The target is a bacterial PI-PLC Y-box domain-containing protein, or possibly one domain of it. Its binding site is a set of strands and adjoining loops that mix hydrophobic and aromatic side chains with charged ones. The binder is a nanobody (VHH), numbered sequentially along its chain. All structures and changes in binding described here are predicted, not measured.

Target sequence: MDFNKKLMFEYKNYKGEVSLRHVYPQGIRYGSTEWHPEEQWLLKAWDYAKGDYREFAMKDILEFM

Starting nanobody: QVQLVESGGGLVQAGGSLRLSCAASGNILKNFIMGWYRQTPGSQRELVATIINLDTNDAGNTNYVDSVKGRFTISGDNAKNTVYLQMSSLKPEDTAVYYCNLQQLPKDTDDTYNYWGQGTQVTVSS

The target's strands present Met8, Leu20, His22 and Arg54, while its loops supply Lys6, Tyr14, Lys15, Trp35, His36 and the stretch from Tyr48 to Lys50. Each variant is made from, and compared with, the best nanobody so far, called the parent.

## Variant 1: I33F

The substitution under evaluation is I33F, and the result is predicted to be a looser binder than the parent. In CDR1, Ile33 rests against the target's Ala49. With phenylalanine there is no reliable model of the complex, so a poor fit for the larger ring is only an inference.

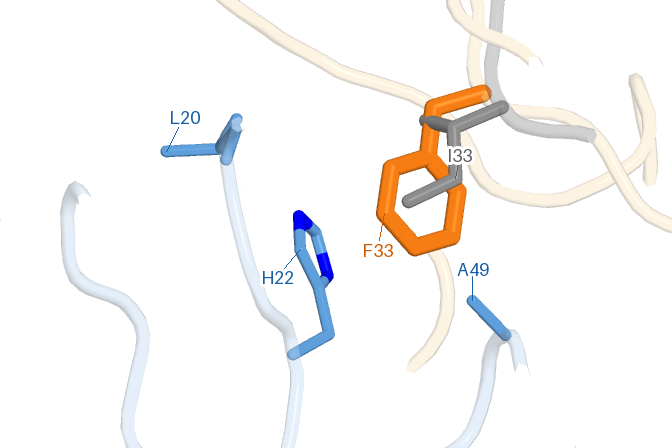
I33F near target Leu20, His22 and Ala49, with the old side chain in gray, the new one in orange and target residues in blue. In every panel, a dashed line is a polar contact in that particular model; the description keeps to bonds found in a majority of the models.

## Variant 2: D111E

Carrying D111E, the modelled complex appears far less stable than the parent's. Asp111 in CDR3 hydrogen-bonds to the target's Tyr14 and forms a salt bridge with its Lys15. Glutamate keeps the charge but adds a methylene, which suggests that the carboxylate's placement matters, although the variant's own pose is uncertain.

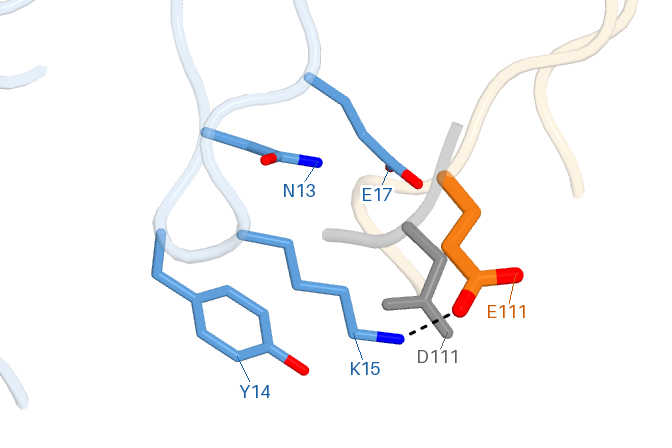
D111E beside target Asn13, Tyr14, Lys15 and Glu17.

## Variant 3: P106W+T109Y

For predicted binding, P106W+T109Y is strongly detrimental. Both original CDR3 residues hydrogen-bond through their backbones to the target's Lys50, and the variant cannot be placed with confidence. Adding two large rings and removing proline's constraint may disturb the loop, but neither substitution can be blamed alone.

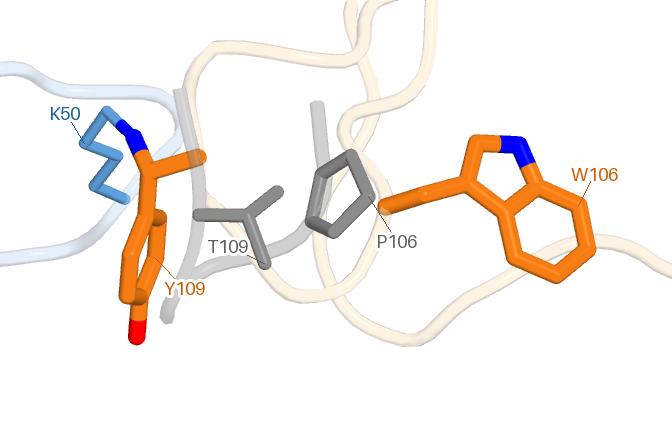
P106W+T109Y around target Lys50.

## Variant 4: L105S

With L105S, the nanobody is expected to bind much more strongly, and this variant becomes the parent. Leu105 in CDR3 only grazes the target. Ser105 makes a backbone-to-backbone hydrogen bond with target Ala49, lies against Lys50 and hydrogen-bonds to Arg54. A small polar residue plausibly lets the loop settle closer.

The whole pose shifts too. In CDR1, Asn31 gains contact with target Lys50 and Gly51, and Ile33 with target His22. Framework Leu47 leaves target Met8, while Ile52 in CDR2 leaves target His22 and Ala49.

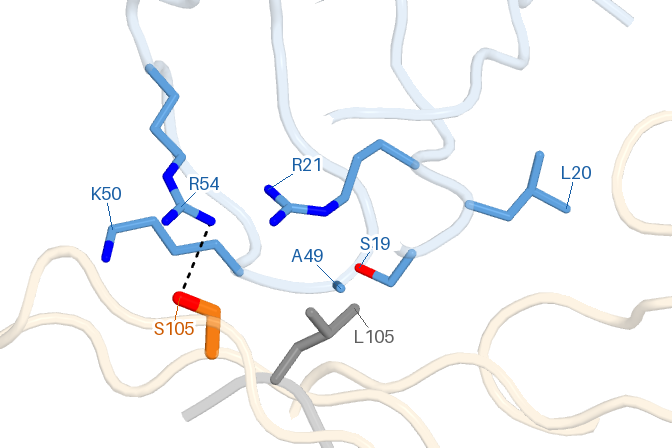
L105S among target Ser19, Leu20, Arg21, Ala49, Lys50 and Arg54.

## Variant 5: I52M+Q104K

The pair I52M+Q104K gives a much looser predicted binder than the parent. Met52 keeps isoleucine's contacts with target Lys6 and Tyr48 and adds His22, while CDR3 position 104 hardly reaches target Ala49 before or after. Some polar contacts appear elsewhere, but the binder's Ser105 and Thr112 lose hydrogen bonds to target Arg54, and its Gln103 leaves target Ala49. A disturbed CDR3 may be the cause, though the substitutions are not separated.

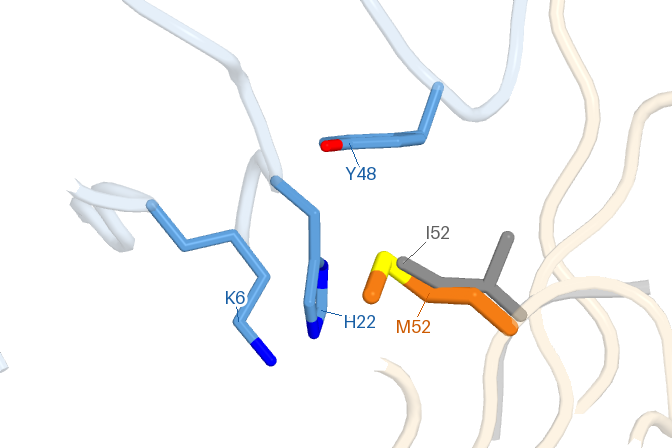
I52M beside target Lys6, His22 and Tyr48.

## Variant 6: I52Y+D110Y

With I52Y+D110Y, the computed complex appears more stable, and both substitutions are carried forward. Tyr52 adds target His22 to the existing packing against Lys6 and Tyr48. In CDR3, Tyr110 gives up aspartate's salt bridge to target Arg54 but keeps the backbone hydrogen bond. It lies against the target's Trp35, His36 and Arg54, and hydrogen-bonds to His36, Arg54 and the Glu55 backbone. Tyrosine's ring and hydroxyl seem suited to these partly aromatic, partly polar patches, but either substitution could account for the gain.

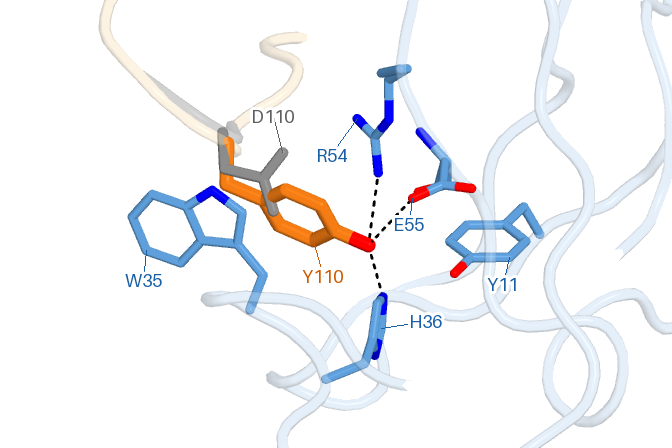
D110Y among target Trp35, His36, Arg54 and Glu55.

## Variant 7: T50L+P106Q

T50L+P106Q is predicted to be very harmful to binding. Thr50 in CDR2 sits against target His22, and the backbone of the binder's Pro106 bonds to target Lys50. No dependable pose emerges for the variant. Leucine may crowd the histidine, glutamine may loosen CDR3, or both.

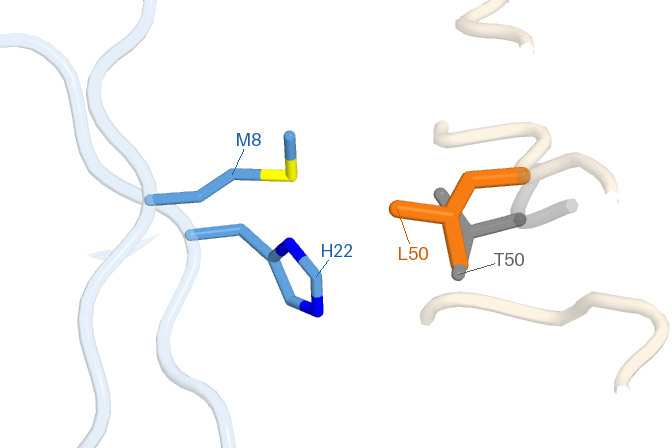
T50L next to target Met8 and His22.

## Variant 8: Y52W

If the parent takes Y52W, it is expected to bind less strongly, so Tyr52 stays. Trp52 still meets target Lys6 and Tyr48 but loses His22, although the binder's Thr50 gains a hydrogen bond to that histidine. The bulkier indole probably fits this patch less well than tyrosine's single ring.

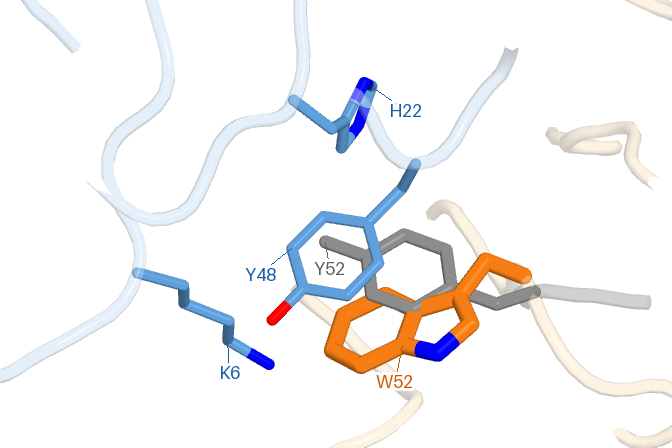
Y52W with target Lys6, His22 and Tyr48.

## Variant 9: N31R+T50Q

Here N31R+T50Q is evaluated, and the predicted binding is far looser than the parent's. The binder's Asn31 lies against target Lys50 and Gly51, and its Thr50 against target His22. The replacements yield no trustworthy structure. Arginine beside a lysine could be repelled, and glutamine could be too long for threonine's place.

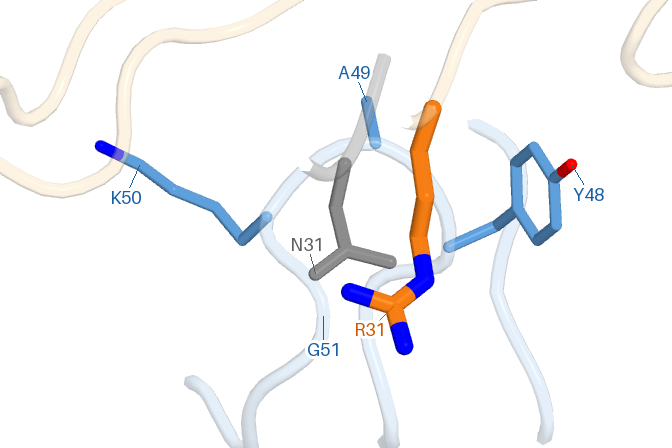
N31R near target Tyr48, Ala49, Lys50 and Gly51.

## Variant 10: Y110K

Carrying Y110K, the modelled complex appears about as stable as the parent's, and the substitution is not kept. Lys110 lies along target Tyr14 and Trp35 and retains the backbone bond to Arg54. Tyrosine's other hydrogen bonds disappear, while the binder's Ser105 regains one to target Arg54. Those lost bonds therefore seem replaceable, perhaps because lysine's aliphatic stem can also cover aromatic surface.

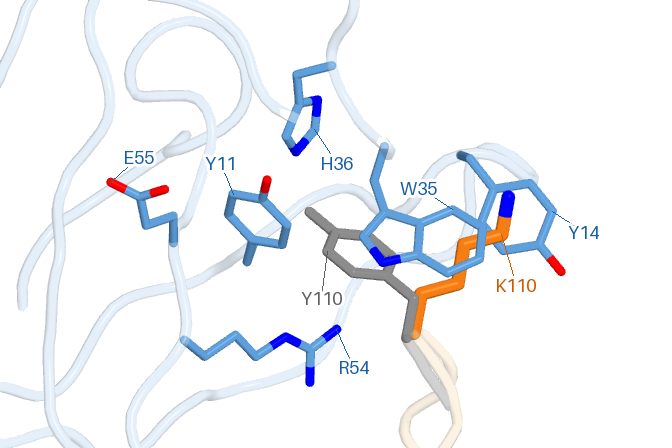
Y110K among target Tyr14, Trp35, His36 and Arg54.

## Variant 11: K107L+N114D

For computed binding, K107L+N114D is roughly neutral, and the parent stands. In CDR3, Leu107 trades lysine's hydrogen bond to the target's Gly51 backbone for packing against Asp52. Asp114 loses asparagine's hydrogen bond to target Ser19 and only brushes it. Neither bond looks essential, unless opposing effects cancel.

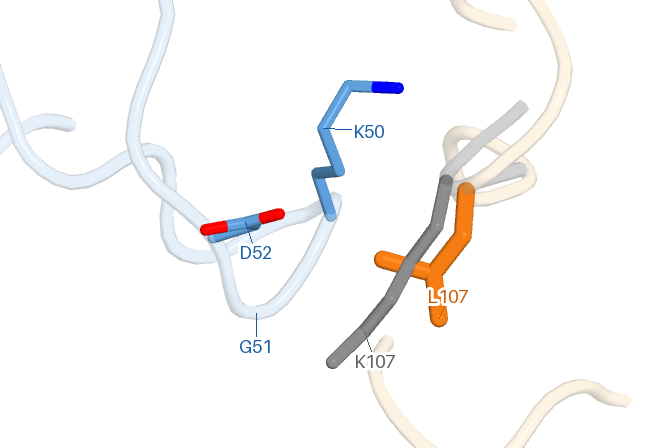
K107L beside target Lys50, Gly51 and Asp52.

## Variant 12: T112R

Given T112R, the nanobody is predicted to bind far less strongly. Thr112 in CDR3 rests against target Arg21, and the variant has no convincing pose. A long, positive side chain near the target's Arg21 and Arg54 plausibly brings both crowding and repulsion.

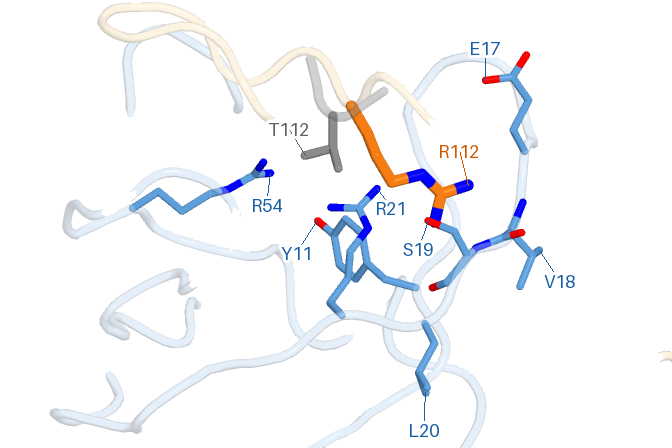
T112R laid onto the parent's pose, near target Glu17, Ser19, Arg21 and Arg54.

## Variant 13: K107A+T109K

The combination K107A+T109K is predicted to bind about as tightly as the parent and is not adopted. Ala107 loses the hydrogen bond to target Gly51 and scarcely reaches Lys50, while the binder's Tyr110 stops packing against target Arg54. Lys109 keeps threonine's bond to target Lys50. That bond uses the binder's backbone, which may explain why a different side chain is tolerated.

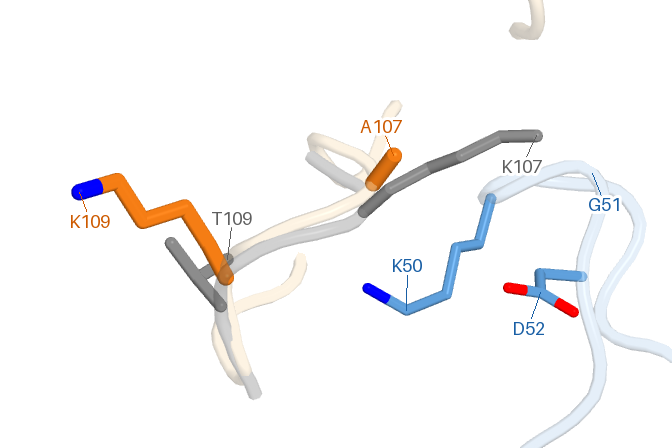
K107A+T109K near target Lys50, Gly51 and Asp52.

## Variant 14: N31Y+T109S

With N31Y+T109S, the predicted complex appears more stable, and this variant becomes the parent. Tyr31 covers target Lys50 and Gly51 as asparagine does, and Ser109 preserves the backbone bond to target Lys50. Elsewhere, the binder's Thr50 gains a hydrogen bond to target His22 and its Asp111 a salt bridge to target Lys15, while its Tyr110 loses packing against target Arg54. The gain may reflect a broader surface at position 31 or these indirect adjustments, and cannot be assigned to one substitution.

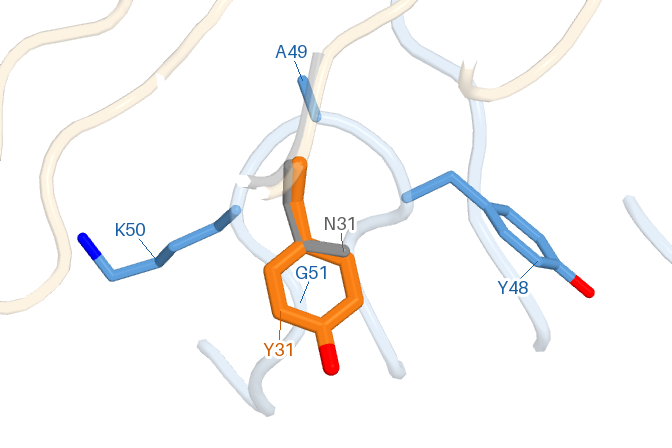
N31Y beside target Tyr48, Ala49, Lys50 and Gly51.

## Variant 15: Y31R+Y110R

For modelled binding, Y31R+Y110R is severely detrimental. Arg31 touches target Ala49 and Gly51 instead of Lys50 and Gly51. Arg110 keeps this parent's packing against target Tyr14 and Trp35 but loses the hydrogen bonds to His36 and Arg54. The binder's Thr50 and Ser105 also lose their bonds to target His22 and Lys50, respectively. Added positive charge near the target's Lys50 and Arg54 is a possible cause, though lysine alone is tolerated at position 110.

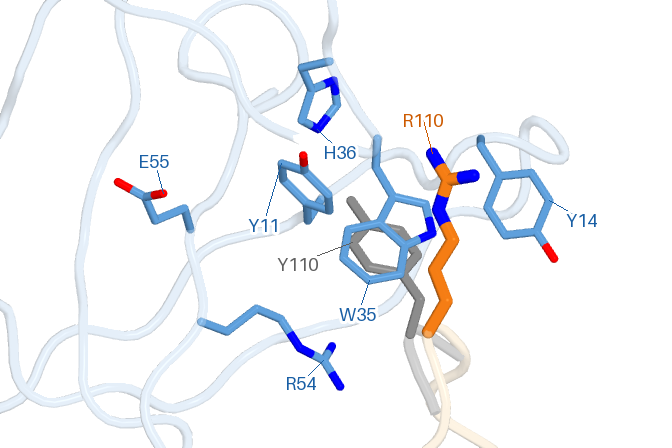
Y110R among target Tyr14, Trp35, His36 and Arg54.

## Variant 16: I33F+N114S

If the parent receives I33F+N114S, it is expected to bind much less strongly, so neither is kept. Ile33 contacts target His22, Tyr48 and Ala49, whereas Phe33 loses Tyr48. Ser114 gives up only a marginal contact with target Ser19. The binder's Thr50 also separates from target His22, and framework Thr62 loses its backbone bond to target Lys6. Since I33F alone weakens the starting design's predicted binding, the ring probably contributes here too.

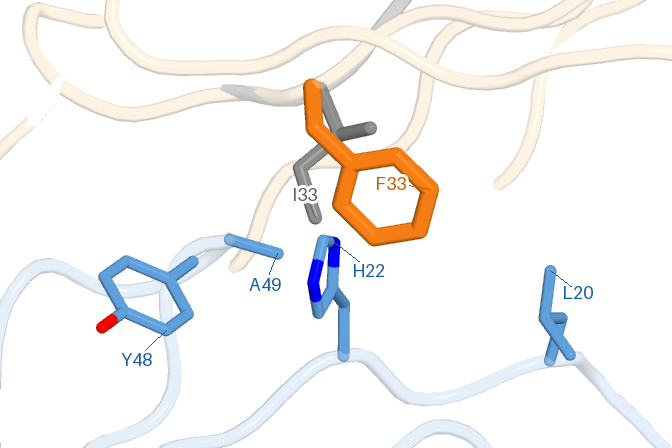
I33F among target Leu20, His22, Tyr48 and Ala49.

## What the target favors

The best design is variant 14, which carries N31Y+I52Y+L105S+T109S+D110Y. It is predicted to bind far better than the starting nanobody, and its interface is modelled with confidence.

Final nanobody: QVQLVESGGGLVQAGGSLRLSCAASGNILKYFIMGWYRQTPGSQRELVATIYNLDTNDAGNTNYVDSVKGRFTISGDNAKNTVYLQMSSLKPEDTAVYYCNLQQSPKDSYDTYNYWGQGTQVTVSS

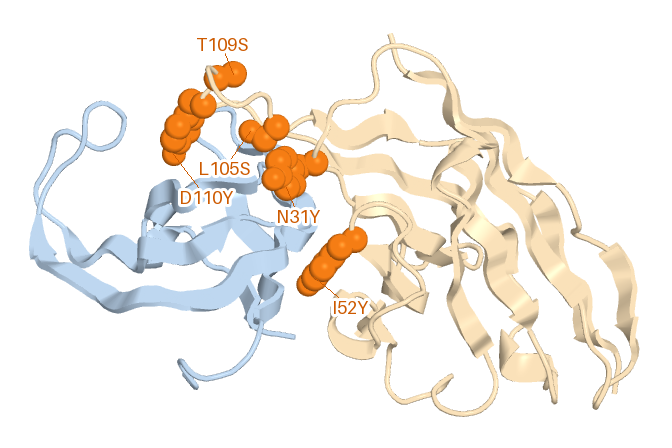
The final complex, with the target in pale blue, the binder in pale orange and side chains that differ from the start as orange spheres.

The predictions favor a CDR3 that lies close against target Ala49 and Lys50. Small, polar Ser105 is the clearest single gain, and Pro106 and Ser109 contribute backbone bonds. The same loop does best with short, acidic Asp111 facing target Tyr14 and Lys15, and compact Thr112 against target Arg21. Position 110 accepts tyrosine or lysine over target Trp35, and position 107 appears permissive.

Around target His22 and Tyr48, the favored binder residues are branched Ile33, small Thr50 and Tyr52 in preference to tryptophan. Tyr31 covers target Lys50 and Gly51, though its benefit is seen only together with Ser109. The framework also takes part, with hydrophobic Leu47 on target Met8, Leu20 and Met65, and with Thr62 and Asn63 bonding to target Lys6.

The predictions argue against phenylalanine at binder position 33, glutamate at 111 and arginine at 112. Paired substitutions give less certain warnings against arginine at 31 or 110, longer side chains at 50, replacing Pro106, tyrosine at 109, and Met52 combined with Lys104.